The surface covered by the binder combines charged helical side chains, an exposed methionine and leucine, and neighboring loops with backbone groups available for hydrogen bonding. It belongs to cytokinin riboside 5'-monophosphate phosphoribohydrolase from Barnesiella.

Target sequence, possibly one domain of the protein: MQSITVFCSASDAIAPDYKHEAEVLGRWIGTHGYRLVYGGANGGLMEIVARCARENGSPVLGIITRHIIELGRSSQQPTELITTNNMGDRKRHLIEQGDIIVALPGGIGTIDELFDAITTKMLGSHDKPVIICNTGGLFDPLIQQFDRLRQQGFLRYDRPDLYRVVPDARACCELLGHENR

Starting minibinder, 65 residues: SKREKIERLFEEKMKEYGIDENSTYDEFFDFAKRMLEYADGLKDPEEYEIFREVARELFEKYRNK

A model of the two together, with the target as the first chain:
Amino acid sequence: MQSITVFCSASDAIAPDYKHEAEVLGRWIGTHGYRLVYGGANGGLMEIVARCARENGSPVLGIITRHIIELGRSSQQPTELITTNNMGDRKRHLIEQGDIIVALPGGIGTIDELFDAITTKMLGSHDKPVIICNTGGLFDPLIQQFDRLRQQGFLRYDRPDLYRVVPDARACCELLGHENR
Amino acid sequence: SKREKIERLFEEKMKEYGIDENSTYDEFFDFAKRMLEYADGLKDPEEYEIFREVARELFEKYRNK
């Protein structure tokens, strides 16, 4: 059984369109026999993707720090939990436990996790697919920054497989279905 | 050879940063992230790909300890 790691927002104050995207991906993961791997927090897109995956039959692995548990912010959706002592170990486990990495919309924490996945891929620690779900063009400025880094010689990884950009969760699911075949 | 050059780079830097056979996976991982700075100095694309190959072998070695 393959696992999909999802980085996404824990904020409840985000637009409904982003919430729908988490529902689409979560349901797809559940109905296609994957395990979900995620940050384990009880809020925002994290809670939505985990709920939808679990309700549709997926095992759900939450990777969460002891600090977040002590704050009472751990989700009840996980069927399995890995507890870590710090944020660095959490990011490492998030990457290690997944076979495919997907970034849904999110803030600084999501961007941090996304860059860690890209950096460790550049280093050779893994060769996992990294998919950026660019709903509503949220990540357009980051993608433009990557293009500029390539143009100006700051990006030595010159193969097209460093990351993939898709316009929404539906396109993400289509890409995931092709890679599984 | 290009591979010998890259292997020597890793050996030299591992010694400089105190990474040896007794180092934990976490200690190796933190060290390895610093190696990306030296990868940026590799102008030959083939040397960069060999860098990634050598790094992967070392990651696997320390992960399996």

Every structure and outcome described here was computed, and none was measured.

The starting binder met the target with its second and third helices. Each candidate introduced binder substitutions into the best design so far and was compared with it.

The first candidate, leucine 36 to methionine, phenylalanine 51 to isoleucine and arginine 52 to tryptophan, underperformed in silico and could not be placed reliably. In helix 3, Phe51 had rested against target Leu123, while Arg52 had paired with target Asp127 and hydrogen-bonded to nearby backbone. Tryptophan cannot supply that charge, which may have contributed.

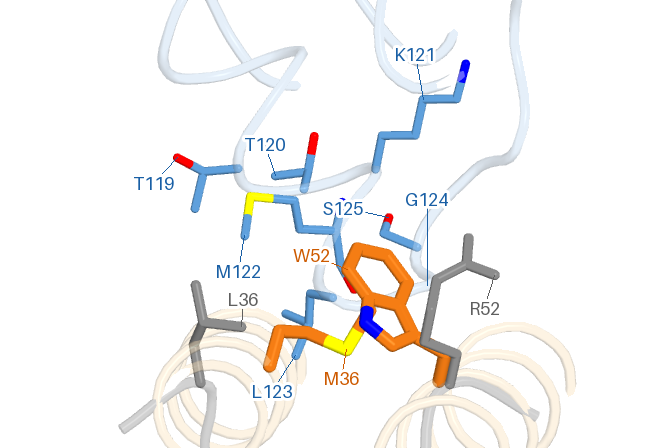
Arginine 52 to tryptophan and leucine 36 to methionine, overlaid on the earlier pose near target Thr119 to Ser125, with old side chains gray, new ones orange and target residues blue. The close-ups each come from a single predicted structure, whose polar contacts are dashed; a bond that most other predictions lack is treated as absent in the text.

Phenylalanine 29 to tyrosine, alanine 39 to isoleucine and proline 45 to glutamate brought a large predicted gain and were kept. In helix 2, Tyr29 retained the packing against target Arg92 and Thr120 and added a hydrogen bond to Asp116. The larger Ile39 reached target Met122 and Tyr157, and Glu45 in helix 3 also met Tyr157. Any of these could have outweighed the contacts that binder Arg52 lost with Met122 and Tyr157.

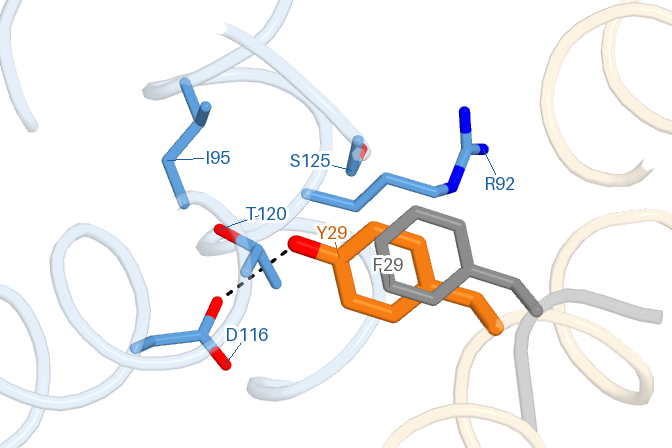
Phenylalanine 29 to tyrosine, with target Arg92, Asp116 and Thr120.

Tyrosine 25 to phenylalanine, alanine 32 to aspartate, leucine 42 to phenylalanine and phenylalanine 59 to methionine were predicted to be strongly deleterious. No dependable complex emerged. Possible causes include removing the Tyr25 hydroxyl that had bonded to target Glu96 and placing a charge beside the target's nonpolar Leu123.

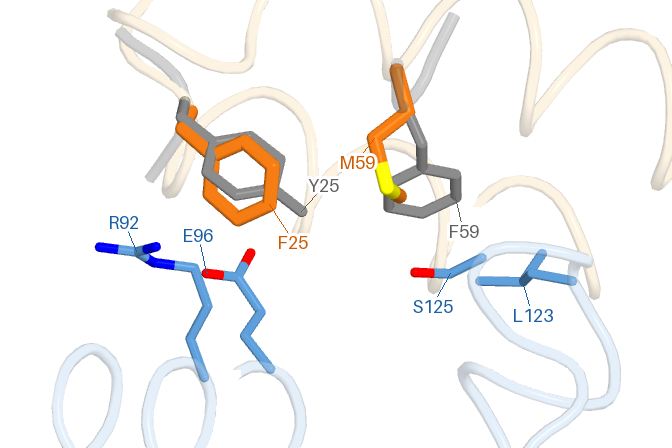
Tyrosine 25 to phenylalanine and phenylalanine 59 to methionine, overlaid on the earlier pose near target Glu96 and Leu123.

With tyrosine 25 to tryptophan, tyrosine 29 to phenylalanine and aspartate 40 to glutamate, the next candidate greatly underperformed in silico. Its placement was uncertain. It lacked the hydroxyls that had bonded to target Glu96 and Asp116, and it lengthened a side chain that had engaged the backbone of target Arg156.

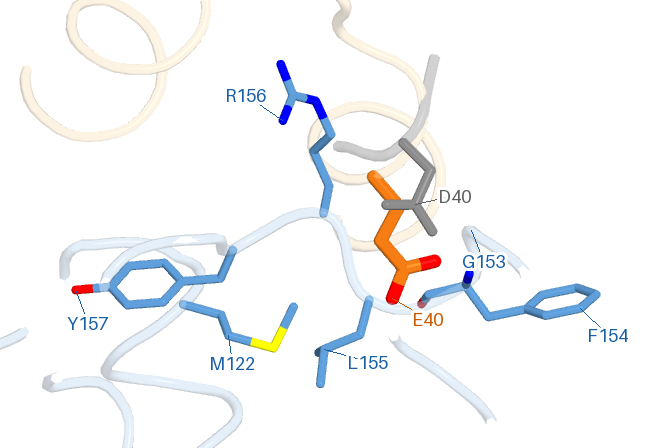
Aspartate 40 to glutamate, beside target Gly153 to Tyr157.

Aspartate 40 to glycine, arginine 56 to leucine and arginine 63 to lysine produced a large predicted loss, with no trustworthy pose. Glycine cannot reproduce the side-chain bond to target Arg156, nor leucine the salt bridge to Asp127. Lysine preserved the charge that had paired with target Glu96, though with shorter reach.

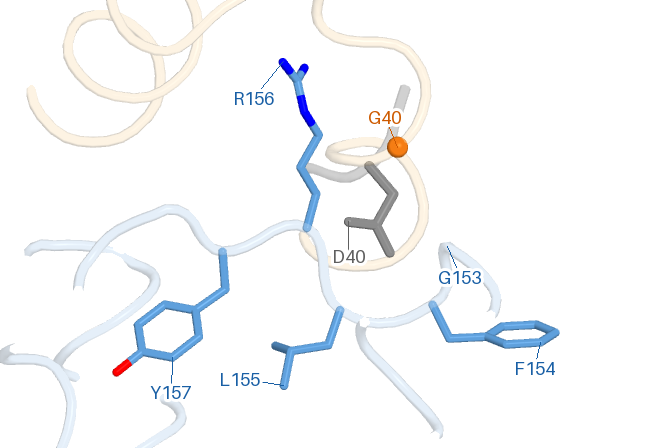
Aspartate 40 to glycine, with target Phe154 and Arg156.

Aspartate 44 to serine was predicted to be deleterious. This loop position kept its backbone hydrogen bond to target Tyr157, but binder Ile39 lost contact with Met122, and binder Leu42 its bond to Arg156. The aspartate may therefore have helped shape the loop and position its neighbors.

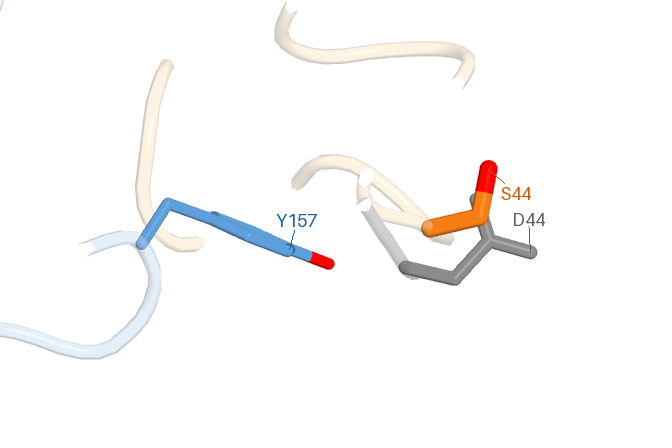
Aspartate 44 to serine, beside target Tyr157.

Changing aspartate 26 to serine gave a predicted gain and was carried forward. This helix 2 aspartate had formed a salt bridge with target Arg92 but also sat near the negative Asp89. Serine gave up the bridge and hydrogen-bonded to Asp89, suggesting that turning repulsion into a polar contact was worth more than the ion pair.

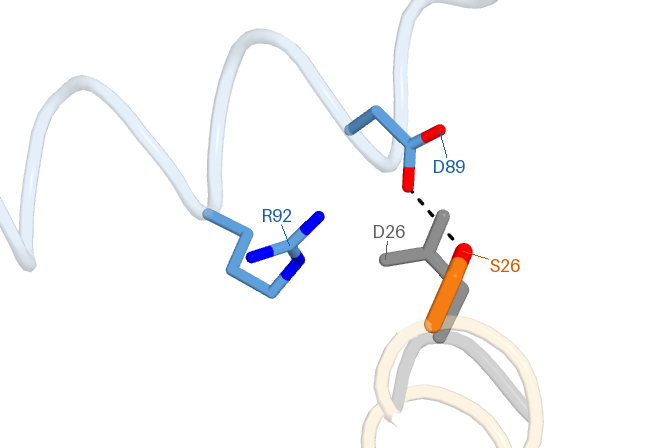
Aspartate 26 to serine, with target Asp89 and Arg92.

A candidate with leucine 36 to valine, lysine 43 to glutamate and lysine 61 to phenylalanine outperformed in silico and became the best design so far. Val36 in helix 2 stayed against target Thr119 and exchanged Leu123 for Met122, while binder Arg52 settled against Leu123. Loop position 43 lost its backbone bond to target Tyr157, and position 61 had no lasting contact before or after. Repacking may have helped, but the contacts offer no clear explanation.

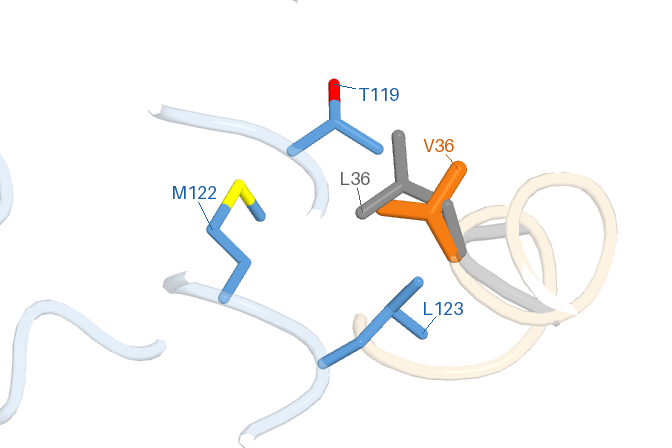
Leucine 36 to valine, with target Thr119, Met122 and Leu123.

Aspartate 40 to tryptophan, tyrosine 48 to valine and arginine 52 to asparagine caused a large predicted loss and left the pose unresolved. The original side chains had bonded to target backbone at Arg156, Met122 and Lys121, respectively. Such bonds demand particular lengths and angles, which the replacements probably could not meet.

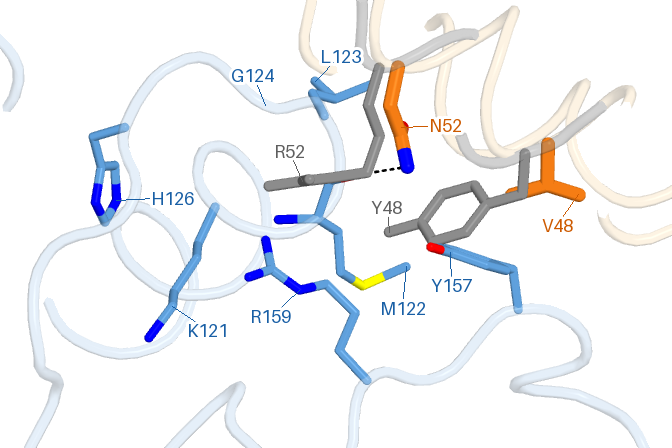
Arginine 52 to asparagine and tyrosine 48 to valine, with target Lys121, Met122 and Tyr157.

Aspartate 40 to asparagine, glutamate 43 to glutamine and phenylalanine 51 to serine were predicted to be highly deleterious, again without a reliable complex. The amides removed negative charge near target Arg156, and serine removed the ring that had covered Leu123. Either change could have mattered.

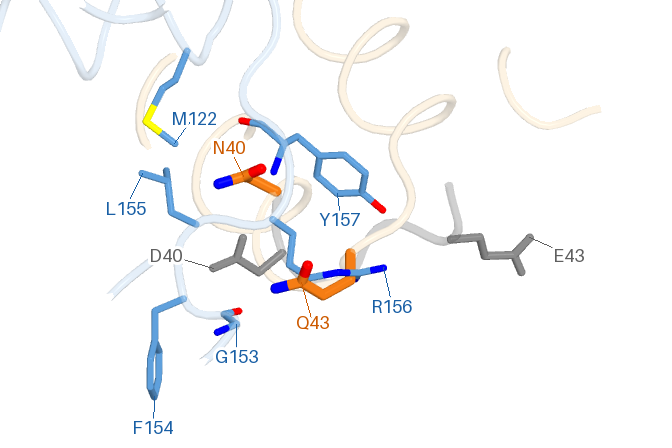
Aspartate 40 to asparagine and glutamate 43 to glutamine, overlaid on the earlier pose near target Arg156 and Tyr157.

The candidate carrying alanine 55 to asparagine underperformed in silico. Where alanine in helix 3 had only grazed target Leu123, asparagine packed against it and hydrogen-bonded to its backbone and to Ser125. Binder Tyr29, however, lost contact with target Thr120. The added bonds did not ensure a gain, perhaps because an amide must shed water to form them.

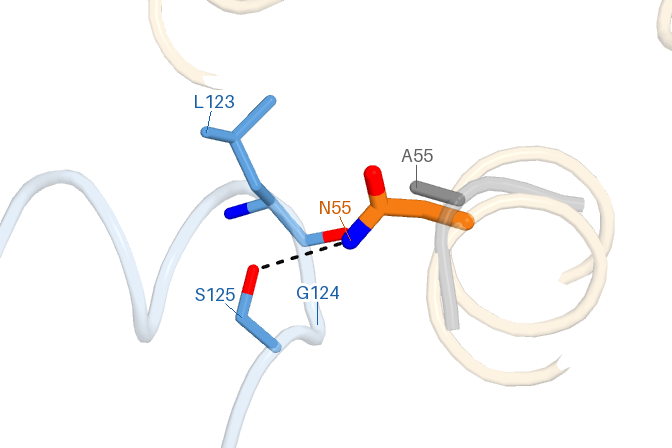
Alanine 55 to asparagine, with target Leu123, Gly124 and Ser125.

Glycine 41 to glutamate, glutamate 49 to lysine and arginine 52 to tyrosine led to a large predicted loss. Tyr52 still lay against target Leu123 and Gly124 but could not form the salt bridge with Asp127. Positions 41 and 49 had little contact either way. Binder Val36 and Asp40 also lost contacts with target Met122 and Arg156, which a new bond from binder Arg63 to Ser125 apparently did not offset.

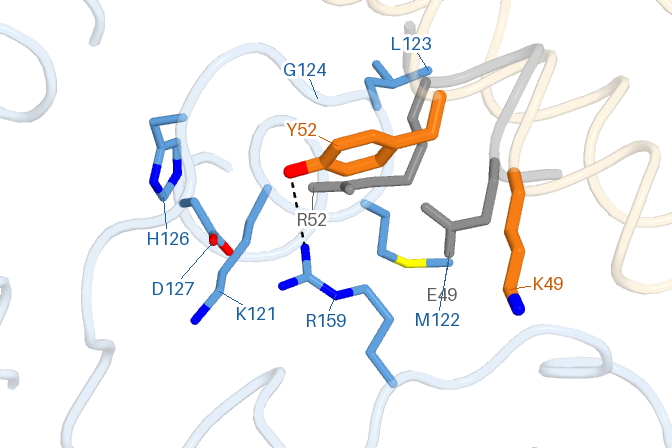
Arginine 52 to tyrosine and glutamate 49 to lysine, with target Leu123, Asp127 and Arg159.

Combining tyrosine 25 to histidine, glutamate 45 to isoleucine and arginine 52 to asparagine gave a candidate that underperformed by a wide margin in silico. The original residues had engaged target Glu96, Tyr157 and Asp127, respectively. With no credible pose, the loss could not be traced to any one site.

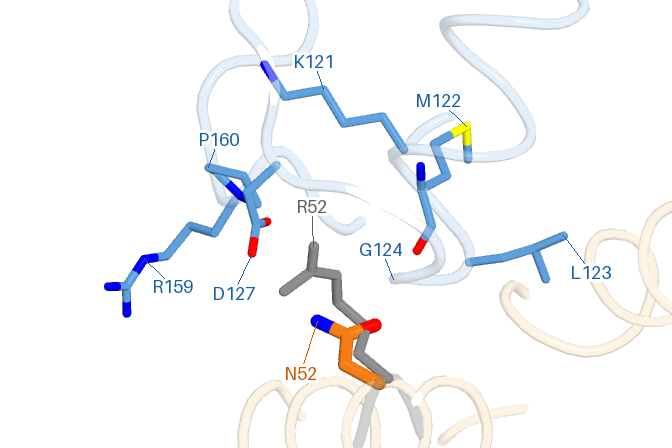
Arginine 52 to asparagine, overlaid on the earlier pose near target Lys121 and Asp127.

Tyrosine 17 to asparagine was predicted to be neutral and was not kept. Neither side chain at this helix 1 position made persistent contact with the target, consistent with that result.

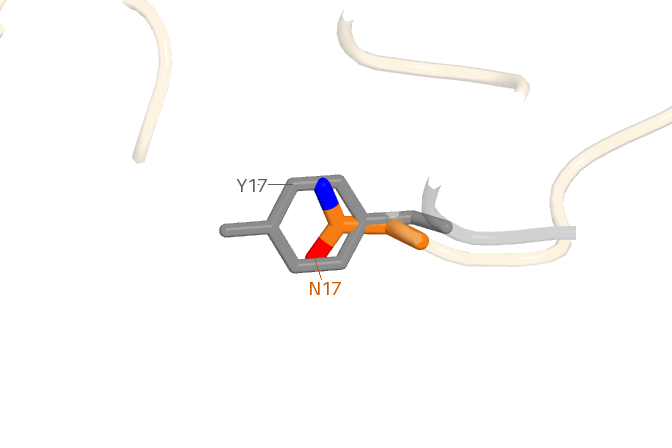
Tyrosine 17 to asparagine, with no target residue near enough to draw.

Alanine 32 to phenylalanine, aspartate 40 to glutamate and arginine 56 to asparagine resulted in a large predicted loss. Phe32 in helix 2 reached target Leu123 and Ser125, and Glu40 kept the bonds to Arg156, but Asn56 gave up the salt bridge to Asp127. Binder Tyr29, Val36 and Arg52 all lost some packing, so the added bulk may have disturbed the fit.

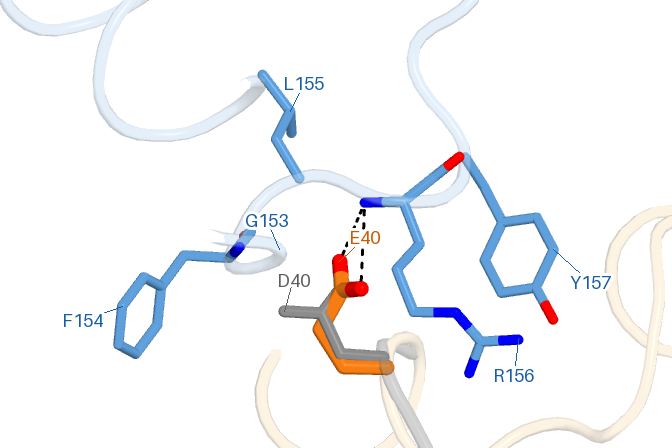
Aspartate 40 to glutamate, with target Phe154, Leu155 and Arg156.

Alanine 32 to serine, glycine 41 to lysine, alanine 55 to asparagine and phenylalanine 59 to leucine were predicted to be beneficial and were kept. Ser32 only brushed target Leu123, and Lys41 made no lasting contact. Asn55 again bonded to target Leu123 and Ser125, while Leu59 kept Ser125 but left Leu123. Binder Tyr29 and Val36 lost their packing against Thr120 and Met122. Since Asn55 alone had been a predicted loss, its context apparently mattered, with the smaller Leu59 perhaps making room.

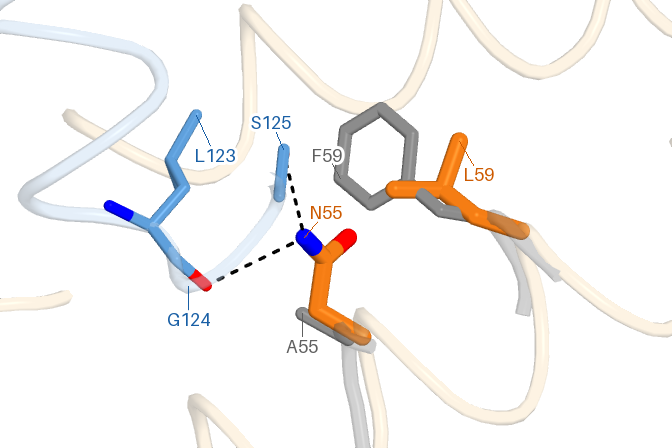
Alanine 55 to asparagine and phenylalanine 59 to leucine, with target Leu123 to Ser125.

Serine 32 to arginine, valine 36 to threonine and isoleucine 39 to methionine brought a large predicted loss and no reliable placement. Arginine and threonine introduced charge and polarity near target Leu123, while flexible methionine replaced the branched side chain against Met122 and Tyr157. Each could have spoiled the nonpolar fit.

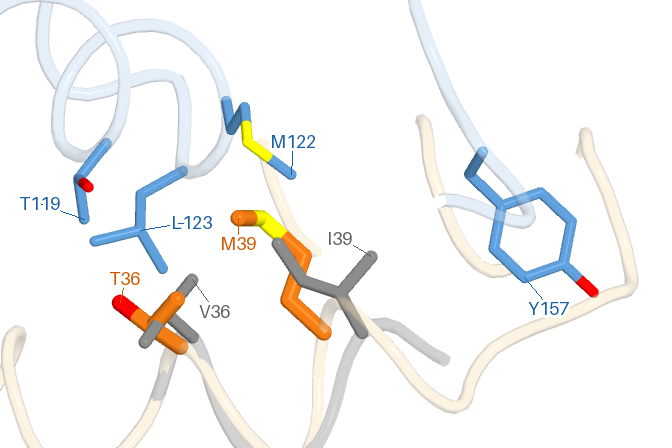
Isoleucine 39 to methionine and valine 36 to threonine, overlaid on the earlier pose near target Thr119, Met122, Leu123 and Tyr157.

The best design overall was the candidate that added Ser32, Lys41, Asn55 and Leu59 to the previously retained Ser26, Tyr29, Val36, Ile39, Glu43, Glu45 and Phe61. It far outperformed the starting design in silico, with a confidently predicted interface.

Final sequence: SKREKIERLFEEKMKEYGIDENSTYSEFYDFSKRMVEYIDKLEDEEEYEIFREVNRELLEFYRNK

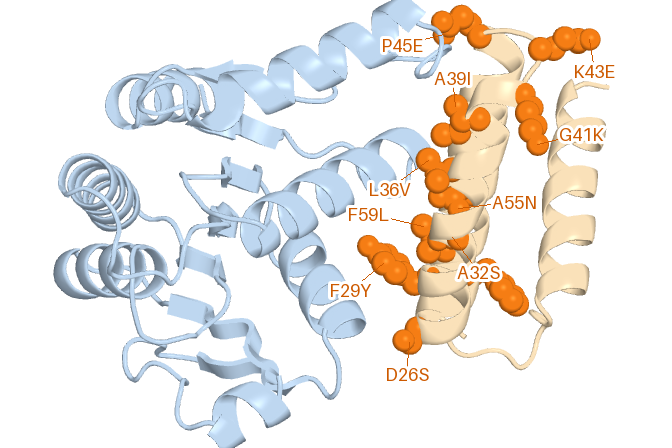
The final complex, with the target pale blue, the binder pale orange and side chains that differ from the start as orange spheres.

The predictions favored nonpolar side chains at binder positions 36, 39 and 51 over target Met122 and Leu123. Around that patch, binder Asp40, Tyr48 and Arg52 bonded to target backbone, Arg52 and Arg56 paired with Asp127, and the backbone of binder residues 42 to 44 held Tyr157. Along the target's helices, they favored tyrosines at binder positions 25 and 29 against Arg92, a small neutral polar residue at 26 beside Asp89, and positive charges at 33 and 63 facing Asp116 and Glu96.

The predictions disfavored negative charge at binder position 26, serine at 44, and Asn55 without accompanying substitutions. Every candidate that replaced Tyr25, Asp40 or Arg52, or put a bulky or charged residue at 32, also underperformed in silico. Those substitutions always came with others, so avoiding them is a precaution inferred from the pattern.